Mutating a minibinder against an Mcm6 winged-helix domain

The starting design is a 92-residue minibinder that wraps helices and loops around its target, an Mcm6 C-terminal winged-helix domain-containing protein from Strongyloidea. All structures and binding changes here are computed from predicted interfaces, not measured.

Target sequence: MIDPSKLKITFEKYKRLADMLVLHMRSDEEGVDEEEYEGVRQDSLIDWYLEMIEGDLESEEDLNIQRTICQRVIRRLVTEDHVLIEMDSDEKNPLLCVHPNYVVTDQ

Starting design: DRAEARALYRALKREARENPGTPRFSLAALASAEPPIDPNEPFSPDRPYGLSDSPEGRAQVRAYRSIPESQVLPDIRARVRAEYRARRAARQ

A model of the two together, with the target as the first chain:
Amino acid sequence: MIDPSKLKITFEKYKRLADMLVLHMRSDEEGVDEEEYEGVRQDSLIDWYLEMIEGDLESEEDLNIQRTICQRVIRRLVTEDHVLIEMDSDEKNPLLCVHPNYVVTDQ
Amino acid sequence: DRAEARALYRALKREARENPGTPRFSLAALASAEPPIDPNEPFSPDRPYGLSDSPEGRAQVRAYRSIPESQVLPDIRARVRAEYRARRAARQ
Repeated sequence: MIDPSKLKITFEKYKRLADMLVLHMRSDEEGVDEEEYEGVRQDSLIDWYLEMIEGDLESEEDLNIQRTICQRVIRRLVTEDHVLIEMDSDEKNPLLCVHPNYVVTDQ
Repeated sequence: DRAEARALYRALKREARENPGTPRFSLAALASAEPPIDPNEPFSPDRPYGLSDSPEGRAQVRAYRSIPESQVLPDIRARVRAEYRARRAARQ
């Protein structure tokens, strides 16, 4: 349904989105006892991101495009770049944690 | 499996806390990889960094992606997997 060309981003934008998610997830983890922390559900993470960029969205089509980009970025962070770790095997809404050795940098 | 993933996460976190020399990684390292990635060139999150499905492109992707796991905690990951498989086999 979405034009594939609308799903392309730059590496700079990919990294910026990834690091936004990581910082949010780590802030969420700090509010929980270490032994009780279970991670963040993928859908909750996506909803958080969409709320953060809500002011830049002009239409339902923009929302659907950004949701799809975020979904694909998260999948890449899990499967290709290993920034995020899946904590369960829920096919549609996995529980995610940030890899403890990942470092957010300005570069 | 959830139990294996949780054990891996906790082991990685313990190692990072107890050993400051444990290697760290970032997406910024990709910008400096050879060949360098142009941060302004469009790419799809579904595909590796502008590389084709050629054998060379796939080898580059594998080399990059092995760094965080193969250098950081490969023996912890192997131990957790072996323990998990042993528990499943015992339940069969």

The binder's first helix lies across target M87, C97 and P100, with salt bridges to target E29 and E34. Binder F25 pairs its backbone with target N101 and V103, and binder L27 sits between target Y14 and Y102. A long binder loop runs past target I9, F11 and R76, while binder R65 and E69 reach target E80 and H82.

All mutations are in the binder. Each design is made from the working design, initially the starting one, and replaces it only if predicted to bind better.

S26->R, L27->D, N40->D and V72->Y: good idea or bad idea for binding? Bad idea, by the prediction: binding drops sharply. The model cannot place this binder reliably, so its new contacts are unknown. Binder S26, N40 and V72 only graze the target, but L27 nestles among target Y14, K15, D81, V83 and Y102. Putting a charge into that partly greasy pocket is a plausible cause, though it is not tested alone.

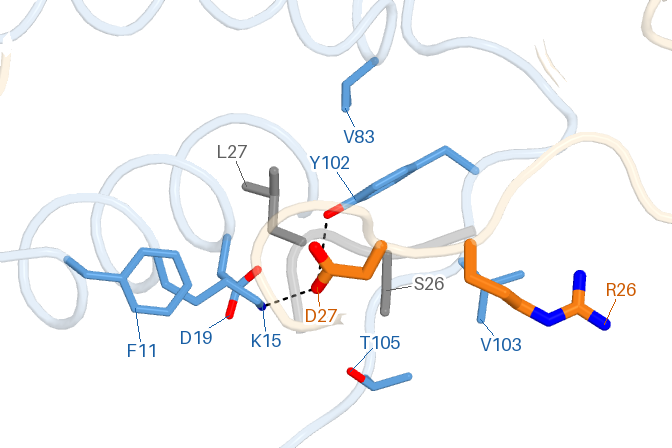
L27->D and S26->R near target F11, K15, V83 and Y102, with old side chains gray, new ones orange and target residues blue. Dashes in these pictures mark polar contacts in a single prediction; the text follows the consensus of the predictions, so the two can differ.

What's the binding outcome of R24->F, L27->E, A28->N and E41->G? A large predicted reduction, with no dependable bound structure. Binder position 27 again trades a hydrocarbon for an acid, and phenylalanine cannot make the hydrogen bond from binder R24 to target N101. Either could matter more than the changes at A28, which touches target Q107, and at the peripheral E41.

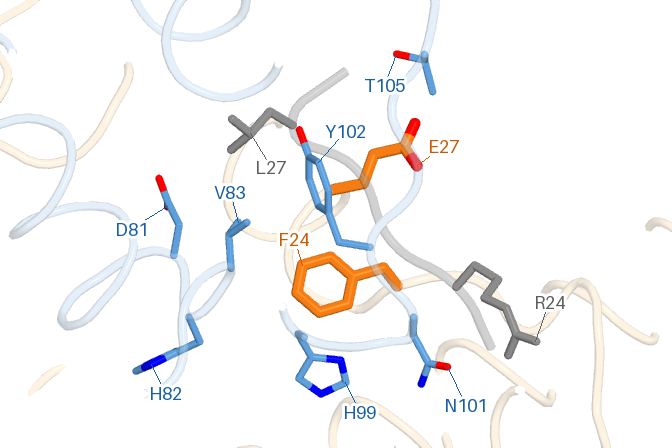
L27->E and R24->F with target D81, V83, N101 and Y102.

Consider R24->K with F25->L. Does the pair raise, lower or preserve binding? It lowers predicted binding. Binder K24 still touches target V103 but loses the hydrogen bond to N101. Binder L25 keeps the backbone pairing and the contact with target Y102, yet gives up packing against H82, V83, H99 and N101. The smaller side chain probably leaves that hollow underfilled.

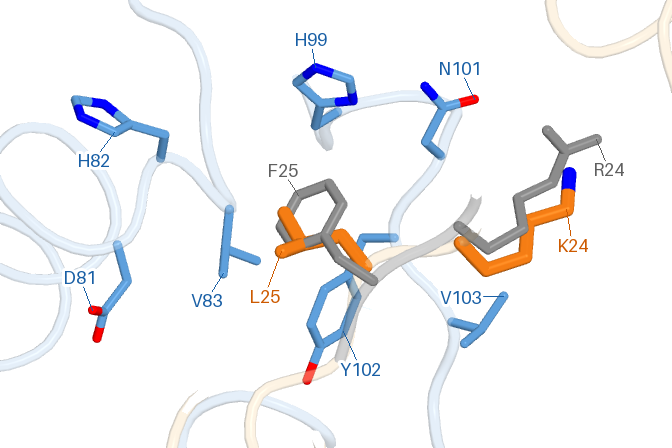
F25->L and R24->K with target H82, V83, H99, N101 and Y102.

Are E41->D and E69->D a good idea or a bad one? A bad one, with a steep fall in modelled binding. Each acid is shortened by just one carbon, but binder D69 loses the hydrogen bond to target H82, and D41 holds no lasting contact. The binder also moves, parting its I37 from target F11 and its F43 from target I9. Those indirect losses may explain why such mild mutations cost so much.

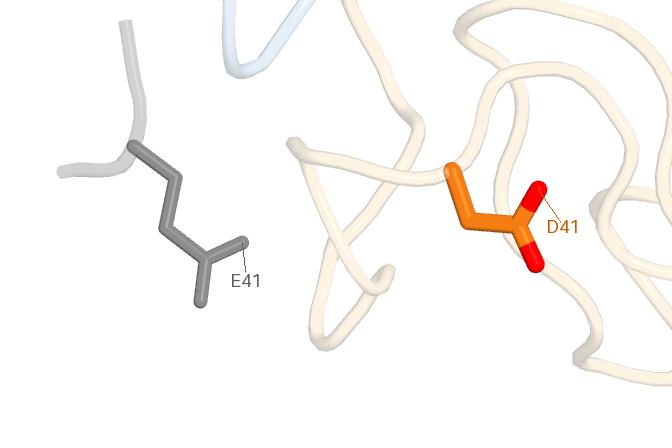
E41->D, with the old binder laid onto the new pose and no target residue near enough to draw.

What happens to binding with P39->L and I67->V? No meaningful shift is predicted, so neither is kept. Binder P39 makes backbone hydrogen bonds with target F11 and E12. As the binder resettles, L39 instead bonds with target L7 and R72 and lies against L7, I9, I69, R72, V73 and R76. Binder F43 meanwhile loses target I9 and T10, so gains and losses appear to cancel. Position 67 stays away from the target.

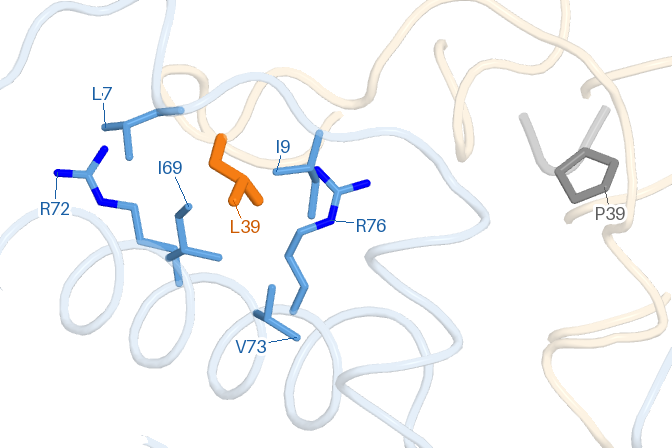
P39->L with target L7, I9, I69, R72, V73 and R76.

Take L12->F and L27->F. Do they raise, lower or preserve binding? They lower it greatly in the model, which finds no convincing placement. Binder L12, in the first helix, rests against target H99 and P100, and L27 occupies the pocket by target Y14. Both remain hydrophobic, so the trouble may be fitting a broad, rigid ring where a leucine sits.

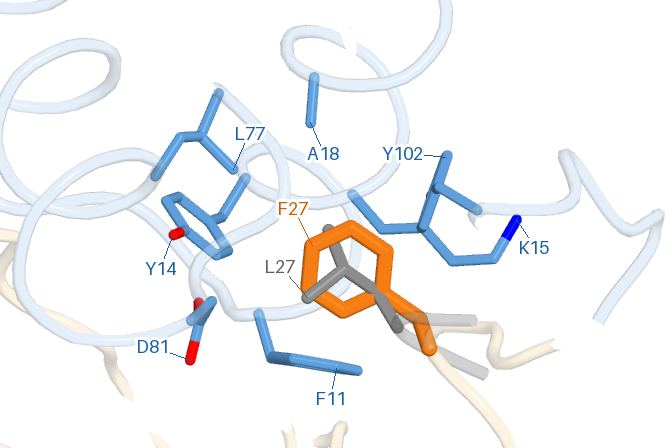
L27->F among target F11, Y14, K15, D81 and Y102.

P42->Y and P45->Q: good idea or bad idea? Bad idea, as computed binding drops. Binder Y42 gains contacts with target I9, T10, F11 and Y14, where proline had little. But Q45 lets go of target I9, R72, V73 and R76, and binder D46 loses its salt bridge to target R72. Removing two prolines may also loosen the loop, offsetting what the ring adds.

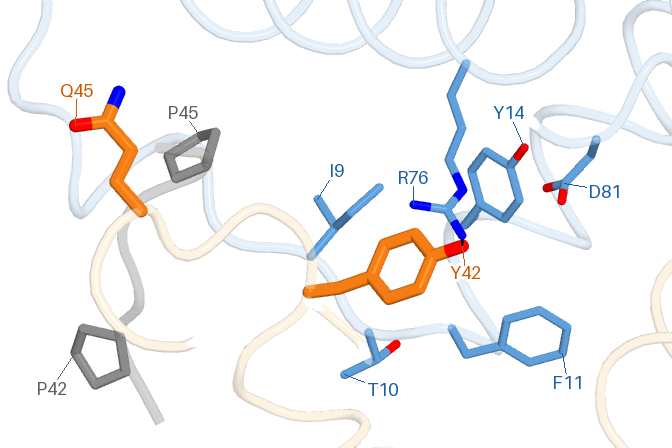
P42->Y and P45->Q with target I9, F11, Y14 and R76.

What's the outcome of K13->R with A16->G? A reduction in predicted binding, which the contacts do little to explain. Binder R13 retains the salt bridge to target E29 and the contact with P100, and adds one with E34. G16 loses only a faint touch on target P100 and N101. Glycine tends to destabilize helices, which is one possible reason.

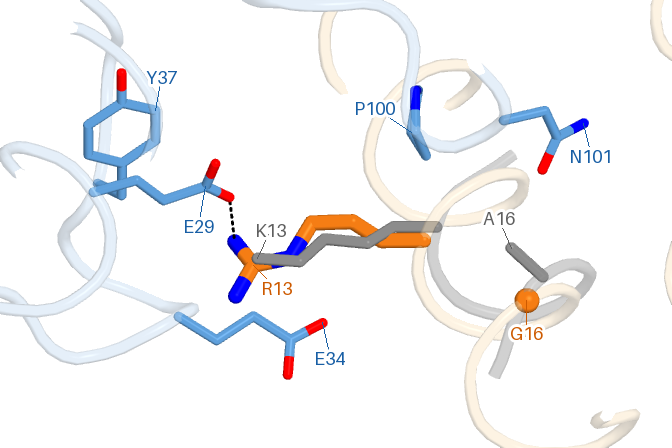
K13->R and A16->G near target E29, E34, P100 and N101.

Consider L12->F, S26->T, A28->W and Y49->K. Is binding raised, lowered or preserved? Lowered severely, the model says, and the bound arrangement is uncertain. Lysine removes the binder Y49 ring that lies against target F11 and R76 and hydrogen-bonds to R76 and D81. It also brings positive charge near that arginine. Added bulk at binder positions 12 and 28 could contribute too.

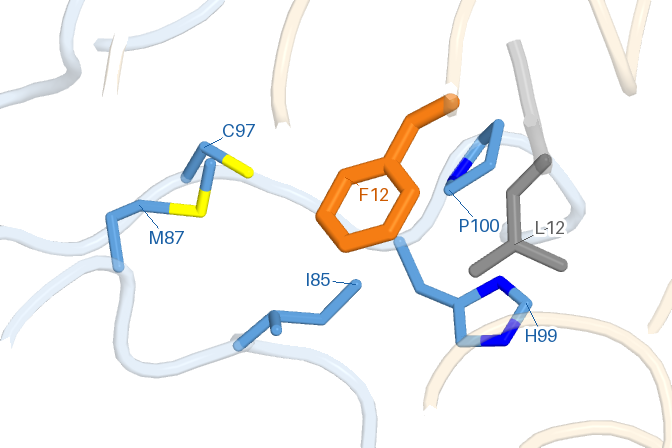
L12->F beside target M87, C97, H99 and P100.

Is it a good idea to make T22->L and E69->L? The prediction says no; binding drops. Binder L69 still touches target H82 but cannot hydrogen-bond to it, and L22 loses threonine's slight contact with target N101. Elsewhere, binder R24 loses its bond to target N101 and L12 parts from H99. As with aspartate at position 69, the missing bond to the histidine may be part of the cost.

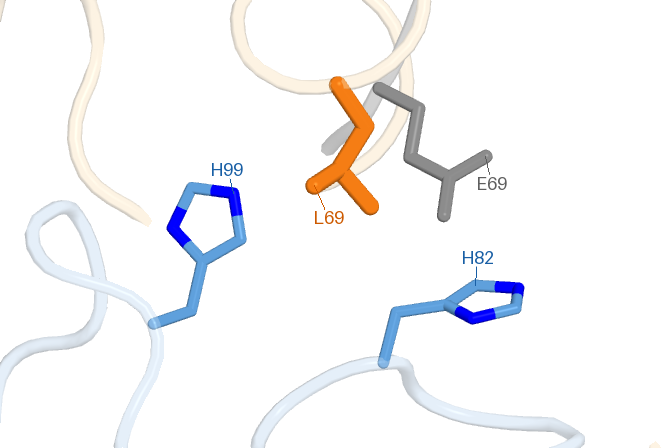
E69->L with target H82 and H99.

How does binding fare with R6->E, L12->F, L27->I and F43->Y? It suffers a large predicted reduction, and no trustworthy complex emerges. Binder R6 hydrogen-bonds to the backbone of target E35, and glutamate reverses its charge beside an acidic stretch. Isoleucine reshapes position 27, L12->F recurs, and tyrosine adds a hydroxyl to a ring lying against target F11 and Y14. Their effects cannot be separated.

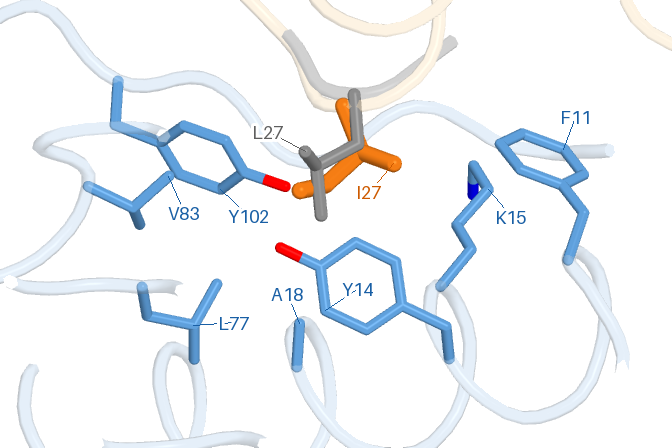
L27->I among target F11, Y14, K15, V83 and Y102.

Consider F25->E and R65->H. Do they raise, lower or preserve binding? They lower modelled binding drastically, leaving the binder's position unresolved. Glutamate puts a charge where binder F25 covers target V83, H99 and Y102. Histidine, shorter and mostly neutral, is unlikely to keep binder R65's salt bridge to target E80, although it might ease repulsion from target R76.

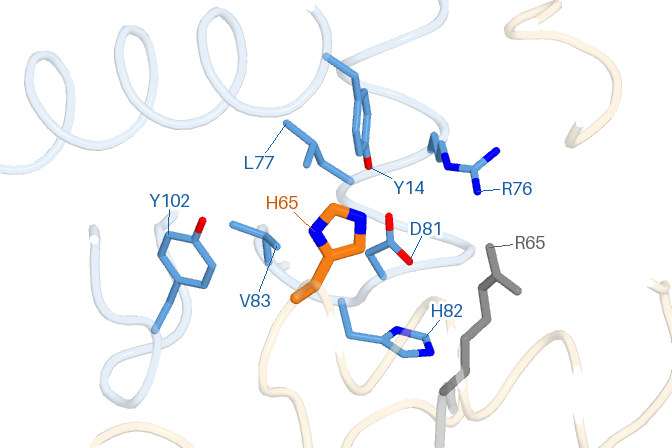
R65->H laid onto the earlier pose, near target R76, D81 and H82.

R2->H and L27->V: good idea or bad idea? Bad idea, with predicted binding far weaker. Binder H2 touches target D88 as arginine did. V27 keeps target Y14 and Y102 and picks up F11, but loses K15, D81, V83 and the backbone hydrogen bond to Y102. Every design replacing L27 has fared badly, always with other mutations present, which suggests the pocket favors leucine's length and shape.

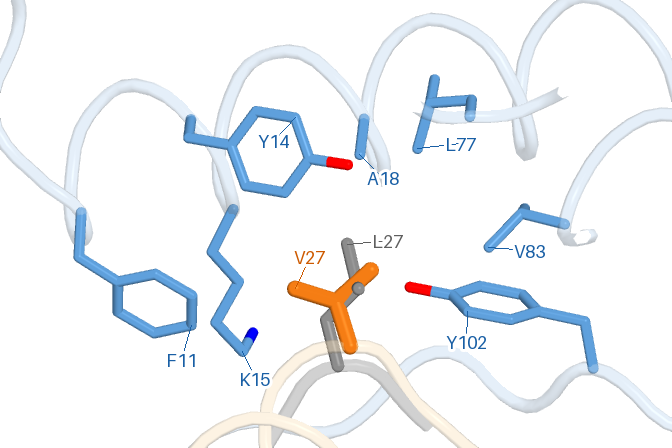
L27->V among target F11, Y14, K15, V83 and Y102.

What's the binding outcome of A7->E, F25->L, R47->S and R65->K? A large computed reduction, without a reliable structure to inspect. Binder A7 lies off the interface, and R47 bonds to target R76 through its backbone, which serine could in principle also do. Likelier causes are the lost ring at position 25 and the shorter reach of K65 toward target E80.

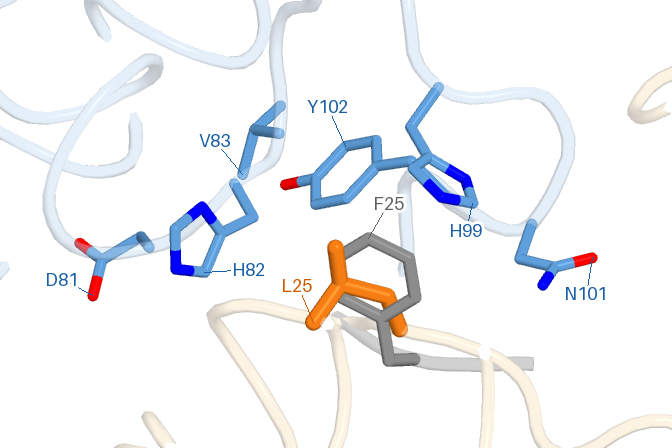
F25->L with target H82, V83, H99, N101 and Y102.

Take K13->N, S26->A, L30->I and E69->A together. Is binding raised, lowered or preserved? Lowered, according to the model. Binder N13 stays against target P100 but forfeits the salt bridge to E29, while A69 leaves target H82 and I30 has no persistent contact. The binder shifts, breaking the bridge from its R65 to target E80. A new contact between binder A26 and target V103 seems too little to repay these polar losses.

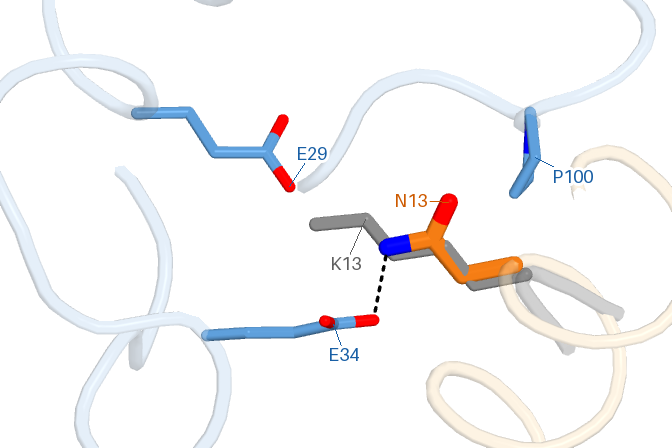
K13->N with target E29, E34 and P100.

A5->G, R24->K, P39->I and F43->N: good idea or bad idea? Good idea, since predicted affinity rises, and this becomes the working design. The binder repositions so that I39 lies against target I9, F11, Y14 and R76, much of the patch F43 covered, and bonds through its backbone to R76. Binder N43 instead hydrogen-bonds to target E80. The loop thus seems to suit both surfaces, offering hydrocarbon to one and an amide to the other.

Binder K24 keeps the bond to target N101 this time, and G5 only brushes target M87. Binder R10 and S26 gain hydrogen bonds to the target backbone, while D46 loses its bridge to target R72. No single mutation can claim the gain.

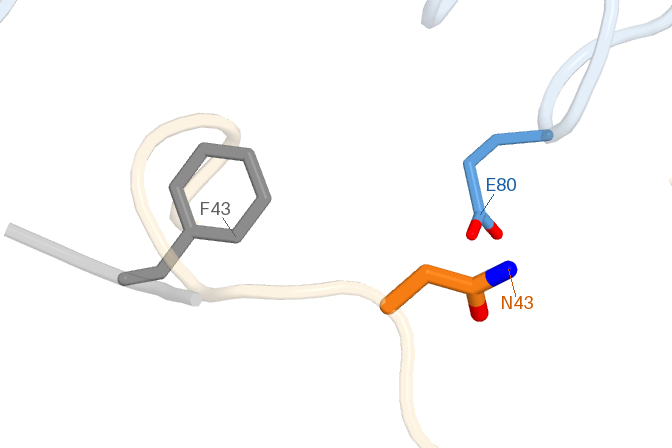
F43->N with target E80, the old binder laid onto the new pose.

What's the outcome of F25->L with N43->F? A large reduction in predicted binding. Binder F43 does not return to its old patch; it stays by target E80, unable to make asparagine's hydrogen bond. L25 keeps its backbone pairing but loses packing against target V83, H99 and N101, and neighboring binder K24 and S26 lose hydrogen bonds. Both mutations plausibly contribute.

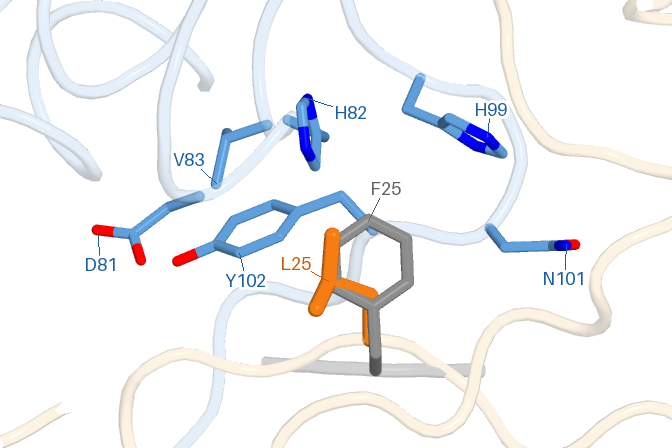
F25->L with target V83, H99, N101 and Y102.

Consider S70->F and R77->L. Do they raise, lower or preserve binding? They raise predicted binding, and both join the working design. Neither position, in the binder's fourth helix, had a lasting target contact. Now binder F70 leans against target D81, and binder L77 meets the hydrophobic target I85. Binder Y64 gains a hydrogen bond to target R76, though R10 loses its bonds to the target backbone. The pair probably helps by drawing more of this helix into the interface.

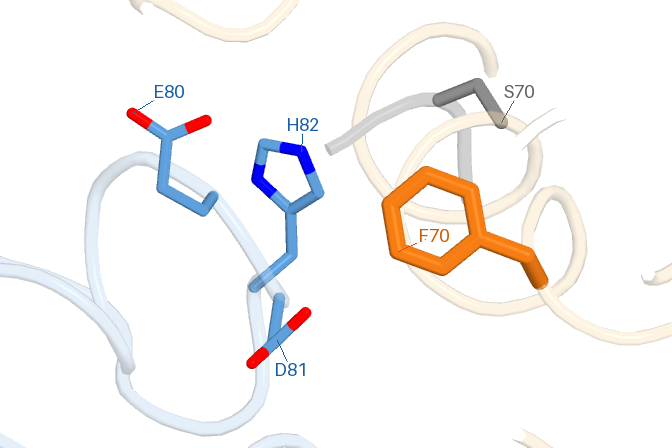
S70->F near target E80, D81 and H82, the old binder laid onto the new pose.

Are I39->P and L73->F a good idea or a bad one? A bad one, with modelled binding falling. Binder P39 still touches target I9, F11 and Y14 but loses R76 and the backbone bond to it. In the working design, binder L73 sits among target H82, V83, H99, N101 and Y102; F73 holds none of them, perhaps because the ring does not fit. The binder shifts, and its Y64 also releases target R76.

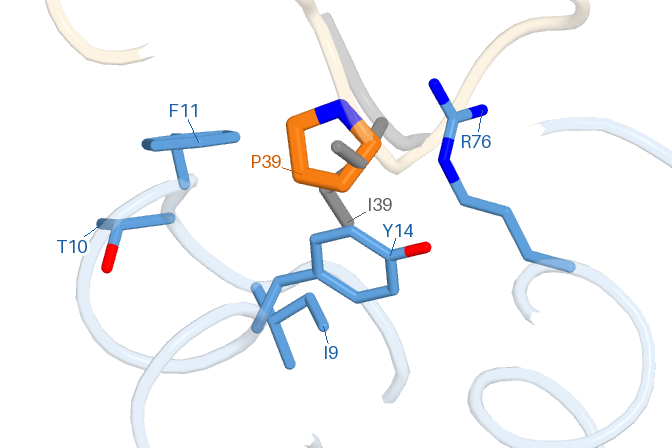
I39->P with target I9, T10, F11, Y14 and R76.

The best design overall carries A5->G, R24->K, P39->I, F43->N, S70->F and R77->L. It is predicted to bind far better than the starting design, and its interface is modelled with confidence.

Final design: DRAEGRALYRALKREARENPGTPKFSLAALASAEPPIDINEPNSPDRPYGLSDSPEGRAQVRAYRSIPEFQVLPDILARVRAEYRARRAARQ

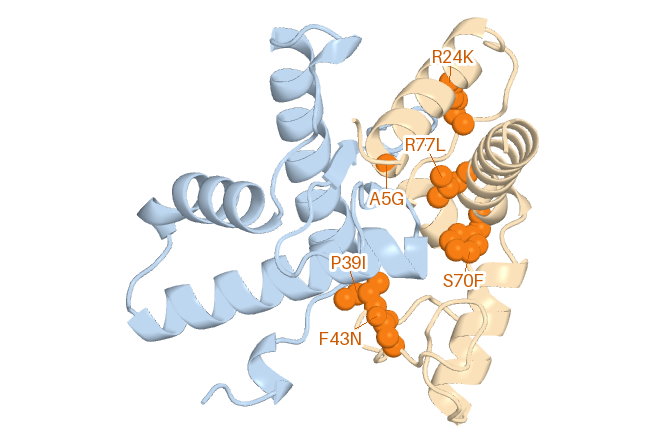
The final complex, with the target pale blue, the binder pale orange and side chains that differ from the start as orange spheres.

So what does this target want from a binder? The predictions favor well-fitted hydrophobic side chains: leucine at binder position 27 between target Y14 and Y102, isoleucine at 39 against target I9, F11 and Y14, and leucine at 73 by target V83 and H99. Binder L73 ends up covering the hollow that F25 first occupied, while F25 keeps target Y102 and its backbone pairing with N101 and V103. Binder F70 and L77, supported only as a pair, extend the interface to target D81 and I85.

Around these, the predictions favor polar partners for the target's acids. Binder R6, K13 and R17 bridge to target E38, E29 and E34, and binder Y9 and Y64 hydrogen-bond to target E29 and D81. Binder N43 sits by target E80 and bonds to T79.

They disfavor replacing binder L27, even with a close relative, shrinking or charging F25, putting phenylalanine at 12 or 73, and giving up polar contacts without replacement. Each of these lessons is an inference from mutations tested in combination.